Biochemist: An arginine on a helix stands out at this site, with a leucine-bearing loop nearby. The target is a fasciclin domain-containing protein from Streptosporangiaceae, and the binder is a nanobody, numbered sequentially rather than by an antibody scheme.

Target: MAKEPLVTAISSNPNLTNTVAAISRAQMTDRLNTVKDVTLFAPVNDAFNQRGQISDDRLTEIISYHVAEGRHSPFSLSDAALPTLQGGKLTVKRSGDSYTVNQAKVLCGNIQTANATVYFIDTVLEPR

Starting nanobody: QVQLVESGGGLVQPGGSLRLSCAASGFISSIDIMAWFRQAPGKEREGVSWLFNFNGRTTYVDSVKDRFTISRHNANNTVYLQMNMLKPEDTAIYYCAAYNFGGRRRPDPSNYYWGQGTQVTVSS

In silico complex, binder last:
């Protein structure tokens, strides 16, 4: 996984099939595999099931909101406002041993790929 | 090295139209995202419209859908926001923004480039 680019690396994870499908439907696979030094907050499949369908005209923006600029370890995540590819910011808060990104709980993370760090989240992030 | 300059703002009556322009200069041959954001008095900056060059799609926030149109003129690297049927709620400073996925290698600052903004005021 650490030697593979972002989308290729997560494509083998059975908990992220909806995220990978959304990236493919947005035609973002190649760009996310080539982008330099980002952090992906990847919703697990249940998060997508709870959200329901995202229209094609919003899909690229919403996926871009899940991609924060820079590699963020747990140490750099605490109490931060992270710029995203969408242009808005994500608010990261630490509560004890857990983190939230906006209102989404971070389930696990700090997973390294060739060009990105990945965190799993329980909710699809919505801009605004 | 990328510099964005907005123009076309002004005072307009409700129902009127304005066309904002964003001229980009510097190293811009691989810009992946062009966008318009706005900030009303006392509010956070919010996204308005996006043009994603890597897949050709455009997106709008719901409040401006069907009234605003983002476009790009490749020959002069200018992005436009055509704003029709303007409402008092559209009053804000409008910012042009650009992002390049493969641009800067430094972790800080952000790879988003921002213009200085142009004021749009919708008032009778």
């Amino acid at each position: 996984m650490a030697k593979e680019p972002l989308v290729t690396a997560i494509s083998s994870n059975p908990n992220l099939t909806n995220t990978v499908a959304a990236i493919s439907r947005a035609q973002m696979t190649d760009r996310l595999n080539t982008v330099k030094d980002v952090t992906l907050f990847a919703p697990v499949n249940d998060a997508f099931n709870q959200r329901g369908q995202i229209s094609d005209d919003r899909l690229t923006e919403i996926i871009s909101y899940h991609v924060a600029e820079g590699r963020h370890s747990p140490f750099s995540l605490s109490d931060a406002a992270l710029p995203t590819l969408q242009g808005g910011k994500l608010t990261v808060k630490r509560s004890g041993d857990s983190y939230t990104v906006n209102q989404a709980k971070v389930l696990c993370g700090n997973i390294q790929t060739a060009n990105a760090t990945v965190y799993f989240i329980d909710t699809v992030l919505e801009p605004r | 090295q990328v510099q964005l300059v907005e123009s076309g703002g002004g005072l307009v009556q409700p129902g009127g139209s304005l066309r904002l322009s964003c001229a980009a200069s510097g190293f811009i041959s691989s810009i992946d995202i062009m966008a318009w954001f706005r900030q009303a008095p006392g509010k956070e900056r919010e996204g308005v419209s996006w043009l994603f060059n890597f897949n050709g799609r455009t997106t709008y926030v719901d409040s401006v859908k069907d009234r605003f149109t983002i476009s790009r003129h490749n020959a002069n690297n200018t992005v436009y926001l055509q704003m029709n049927m303007l409402k008092p709620e559209d009053t804000a400073i409008y910012y042009c923004a650009a992002y390049n996925f493969g641009g800067r290698r430094r972790p800080d600052p952000s790879n988003y480039y921002w213009g200085q903004g142009t004021q749009v005021t919708v008032s009778s």

Structural biologist: The structures and binding effects here are computed rather than measured, and may be mistaken. Each candidate is compared with the incumbent, the best design so far.

Biochemist: The binder's Thr58 grazes the target's Asp57, and Phe101 packs against target Arg31, Val35 and Leu85. Binder Ser110 hydrogen-bonds to target Glu69, while Tyr112 lies along the target's Leu85–Gly87 loop. Is binding lost with T58N, F101M, S110A and Y112I?

Structural biologist: Yes, predicted binding declines sharply, and no reliable pose emerges. Removing two interface rings may be the cost, but the substitutions can't be separated.

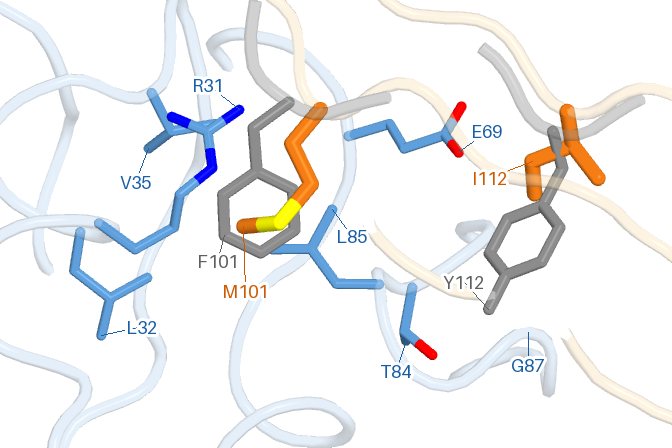
F101M and Y112I near target Arg31, Val35 and Leu85, with old side chains gray, new ones orange and target residues blue. The close-ups each come from a single predicted structure, whose polar contacts are dashed; a bond that most other predictions lack is treated as absent in the text.

Biochemist: In CDR2, Phe54 rests on target Met28, Arg31 and Thr60, and Arg57 hydrogen-bonds to the target's Arg25 backbone. In CDR3, Tyr99 touches target Leu85. With F54Y, R57N and Y99P, is binding tighter or looser?

Structural biologist: Far looser, by prediction, with no dependable placement. An added hydroxyl, a shorter reach or proline's backbone constraint could each contribute.

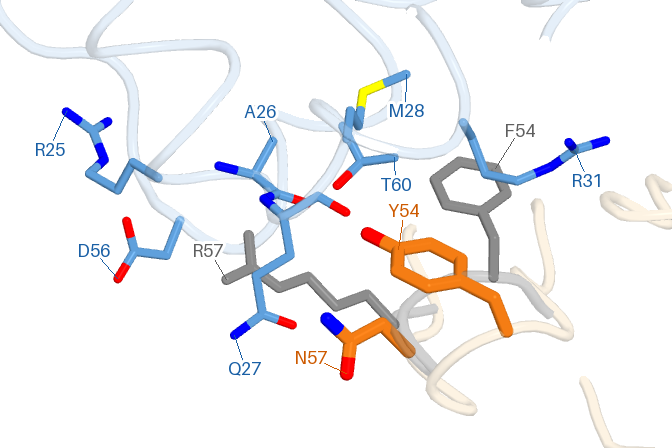
F54Y and R57N, overlaid on the earlier pose, near target Arg25, Met28, Arg31 and Thr60.

Biochemist: Is Y99N alone, replacing that ring against target Leu85, worse than the incumbent?

Structural biologist: No, it's predicted to be better, and becomes the incumbent. Asn99 hydrogen-bonds to target Glu69, and binder Ser110 now meets target Pro83. A small amide probably suits this spot beside a carboxylate.

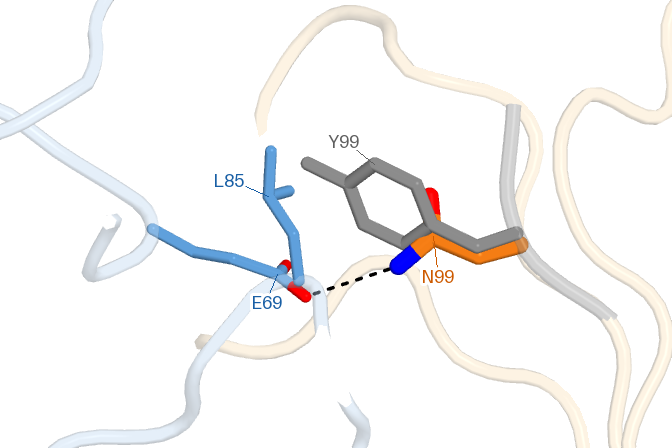
Y99N with target Glu69 and Leu85.

Biochemist: Binder Arg57 now hydrogen-bonds to target Thr60 and the backbones of Arg25 and Asp56, and touches Ala26 and Gln27. Does R57W make a weaker or stronger partner?

Structural biologist: Much weaker, it appears from the prediction, which finds no convincing pose. A rigid indole presumably can't imitate arginine's flexible reach and multiple hydrogen-bond donors.

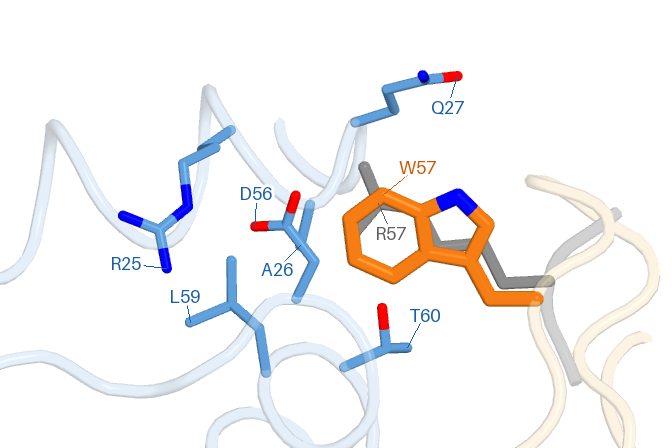
R57W near target Arg25, Asp56 and Thr60.

Biochemist: In CDR3, Pro107 has no steady contact, Ser110 touches target Pro83, and Tyr112 covers target Leu85–Gly87, with hydrogen bonds to its backbone. Do P107G, S110P and Y112W favour binding or disfavour it?

Structural biologist: They favour it in the prediction, and all are carried forward. Pro110 packs against target Val35, Val38, Glu69 and Leu85. Trp112 still covers the loop and hydrogen-bonds to the target's Thr84 backbone, while Gly107 brushes target Lys36. Binder Phe101 also reaches target Met28, though Arg57 and Asn111 give up some contacts. Better nonpolar packing plausibly explains the combined gain.

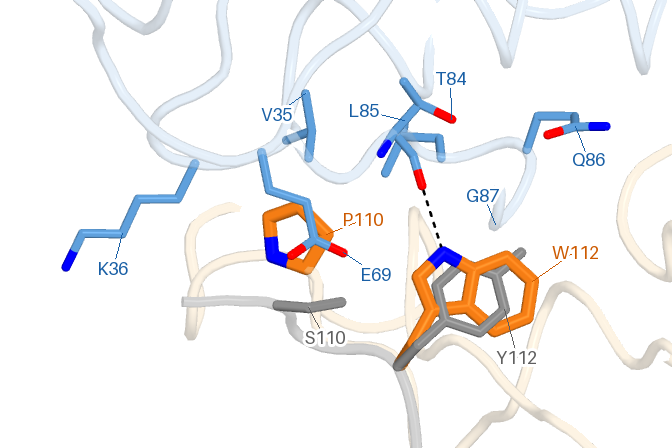
Y112W and S110P with target Val35, Glu69 and Thr84–Gly87.

Biochemist: Binder Asp108 only grazes target Lys36. Is binding lost with D108E?

Structural biologist: No, predicted binding is preserved, and the incumbent stays. The longer acid remains peripheral. Binder Gly107 gains a backbone hydrogen bond to that lysine, without evident benefit.

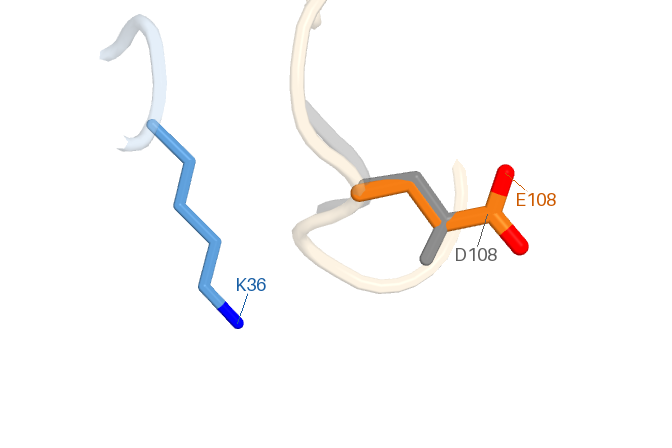
D108E beside target Lys36.

Biochemist: Binder Ile33 brushes target Leu85, and Phe52 packs on target Thr60 and Glu61. Phe54 and Arg57 still contact the target's helices. Do I33F, F52A, F54L and R57G tighten or loosen binding?

Structural biologist: They loosen it greatly in the model, leaving the pose unresolved. Trimming three CDR2 side chains probably removes much of the helix contact, though added bulk at 33 could also matter.

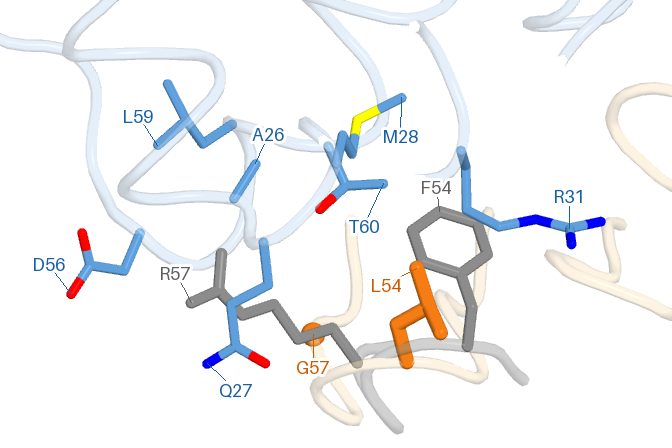
F54L and R57G near target Ala26, Met28, Arg31 and Thr60.

Biochemist: Next come F54S, N99R, R105Y and W112Y. Binder Phe54 and Trp112 pack as before, Asn99 now only skims target Glu69 and Leu85, and Arg105 has no stable contact. Is this candidate worse?

Structural biologist: Yes, far worse by prediction, without a trustworthy pose. Serine can't fill the place of Phe54's ring, a plausible cause among several.

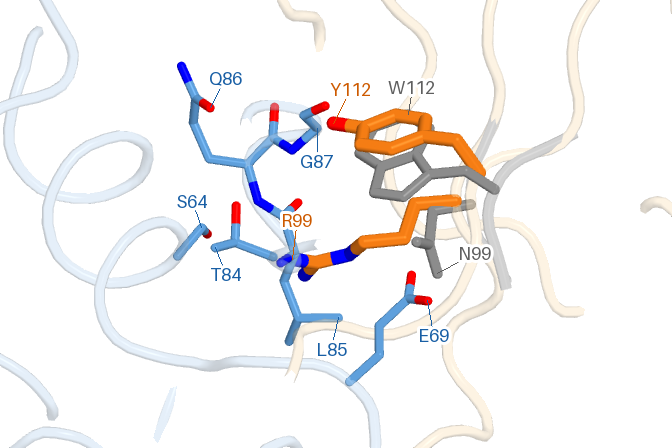
W112Y and N99R, overlaid on the earlier pose, near target Glu69 and Thr84–Gly87.

Biochemist: Binder Asn99 and Asp108 touch the target lightly, whereas Pro110 nestles among target Val35, Val38, Glu69 and Leu85. Do N99F, D108E and P110A make a weaker or stronger partner?

Structural biologist: Weaker, the model suggests. Phe99 packs on target Leu85 and Glu108 stays marginal, but Ala110 merely skims target Val35, Lys36 and Glu69. Since D108E alone is neutral, the likelier causes are lost proline packing or a ring's return to 99.

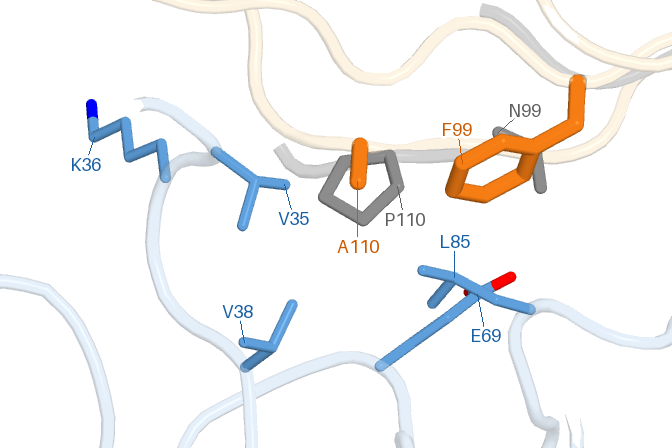
P110A and N99F with target Val35, Val38, Glu69 and Leu85.

Biochemist: Binder Ile28 and Asn53 make no lasting contact, Asp108 grazes target Lys36, and Asn111 grazes target Glu69. Do I28T, N53T, D108E and N111R favour binding or disfavour it?

Structural biologist: They're predicted to favour it, giving a new incumbent. Neither threonine engages the target, Glu108 and Arg111 remain glancing, and Gly107 again hydrogen-bonds to target Lys36. That bond also appears with the neutral D108E, so the contacts don't explain the gain. Arg111 might feel Glu69's charge, but no salt bridge is seen.

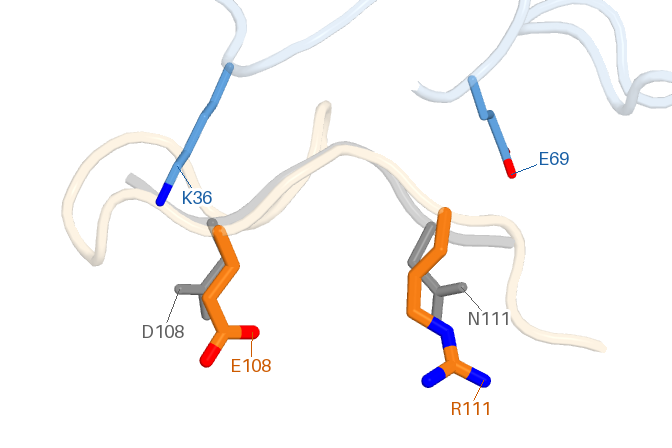
D108E and N111R with target Lys36 and Glu69.

Biochemist: Binder Phe54 now lies against target Gln27, Met28, Arg31 and Thr60. Is binding lost with F54D?

Structural biologist: Yes, computed binding falls steeply, and no credible pose remains. Despite the nearby arginine, this patch seems to want a broad nonpolar face. Aspartate offers little packing and is costly to strip of water.

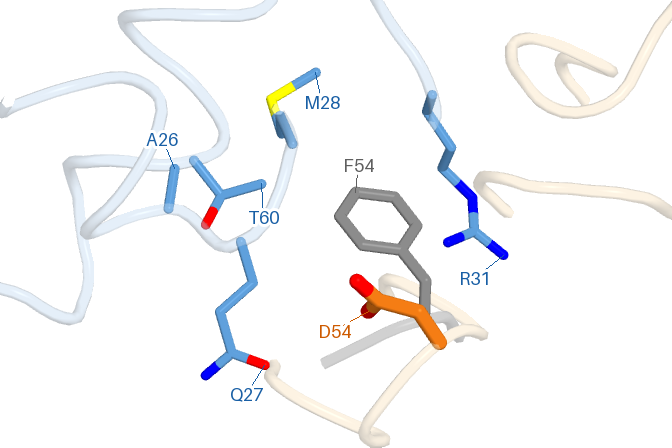
F54D, overlaid on the earlier pose, near target Gln27, Met28, Arg31 and Thr60.

Biochemist: Binder Asn99 skims target Glu69 and Leu85, Pro110 packs on target Val35, Val38 and Leu85, and Trp112 covers the loop. With N99L, P110S and W112Y, is binding tighter or looser?

Structural biologist: Much looser, according to the prediction. Leu99 touches target Leu85, Ser110 hydrogen-bonds to the target's Lys36 backbone, and Tyr112 keeps the loop packing, with hydrogen bonds to target Glu69 and Leu85. Binder Gly107 and Pro109, however, lose Lys36. The new polar contacts apparently don't compensate for the lost packing.

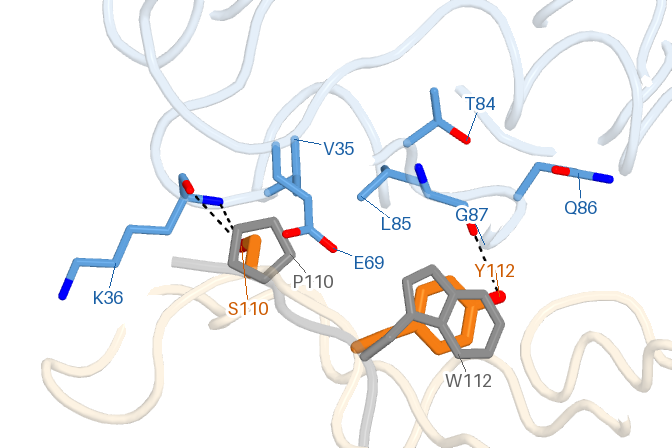
W112Y and P110S with target Val35, Lys36, Glu69 and Leu85.

Biochemist: Binder Thr58 just brushes target Asp57. Is T58N alone worse than the incumbent?

Structural biologist: No, they're comparable in the model, and it isn't kept. Asn58 touches just as lightly, which suggests that the first candidate's loss comes from its CDR3 substitutions.

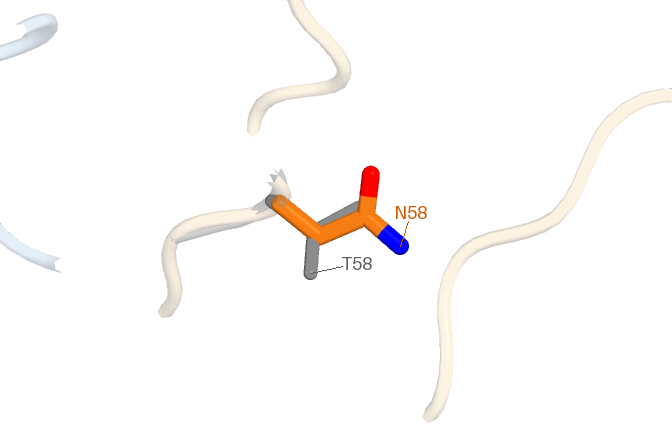
T58N, with no target residue close enough to draw.

Biochemist: Binder Arg57 retains its hydrogen bond to the target's Arg25 backbone. Does R57G make a weaker or stronger partner?

Structural biologist: Weaker, it's predicted. Gly57 has no steady contact, so the arginine's hydrogen bond probably helps. The drop is milder than with tryptophan, albeit on a different incumbent, hinting that misplaced bulk costs more than a gap.

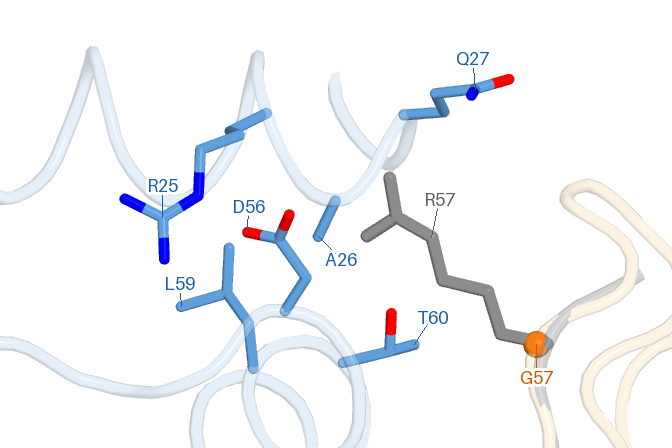
R57G near target Arg25, Asp56 and Thr60.

Biochemist: Binder Asp32, in CDR1, forms a salt bridge with target Arg31. Binder Arg104 sits near that same positive charge and touches target Thr34, while Arg57 and Pro110 are as before. Do D32I, R57N, R104L and P110M favour binding or disfavour it?

Structural biologist: They disfavour it, the prediction says. Ile32 packs on target Arg31, Asn57 bonds to the target's Asp56 backbone, and Leu104 loses contact. Met110 meets target Glu69, Thr84 and Leu85 but leaves both valines. Binder Ile33 and Phe101 gain packing on target Leu85 and Leu32, respectively. Losing the salt bridge and valine contacts may outweigh any relief from charge repulsion.

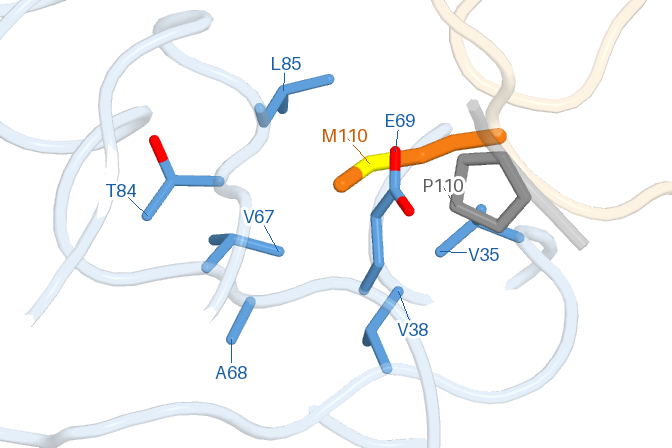
P110M with target Val35, Val38, Glu69, Thr84 and Leu85.

Biochemist: Binder Phe52 rests on target Thr60 and Glu61. Is binding lost with F52I?

Structural biologist: Yes, predicted binding declines sharply, with no settled pose. Isoleucine is also hydrophobic, so the ring's size and flatness probably matter against this helix.

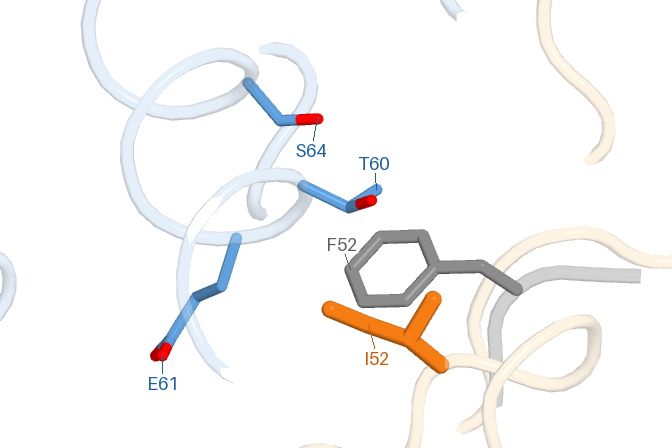
F52I near target Thr60, Glu61 and Ser64.

Biochemist: Which design comes out best overall?

Structural biologist: The incumbent carrying I28T, N53T, Y99N, P107G, D108E, S110P, N111R and Y112W. It is predicted to bind far better than the start, with a confidently modelled interface.

Final nanobody: QVQLVESGGGLVQPGGSLRLSCAASGFTSSIDIMAWFRQAPGKEREGVSWLFTFNGRTTYVDSVKDRFTISRHNANNTVYLQMNMLKPEDTAIYYCAANNFGGRRRGEPPRWYWGQGTQVTVSS

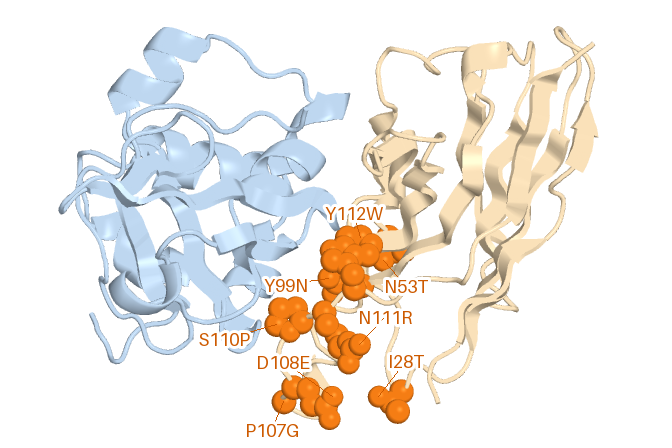
The final complex, target pale blue and binder pale orange, with side chains that differ from the start as orange spheres.

Biochemist: What does this target want from a binder?

Structural biologist: The predictions favour phenylalanines at binder positions 52 and 54 against the target's helices, and arginine at 57 reaching the helical backbone. In CDR3, they favour asparagine over tyrosine at 99 and, on evidence from combined substitutions, Pro110 against the target's valines and Trp112 along its Leu85–Gly87 loop.

The best design also keeps Trp50 against target Glu61 and Gln86, Phe101 between the helix and Leu85, and salt bridges from Asp32 to target Arg31 and Lys65 to target Asp57, though none is tested singly. Positions 58 and 108 tolerate conservative changes. The predictions argue against isoleucine at 52, aspartate at 54, tryptophan or glycine at 57, and, less certainly, giving up the proline at 110.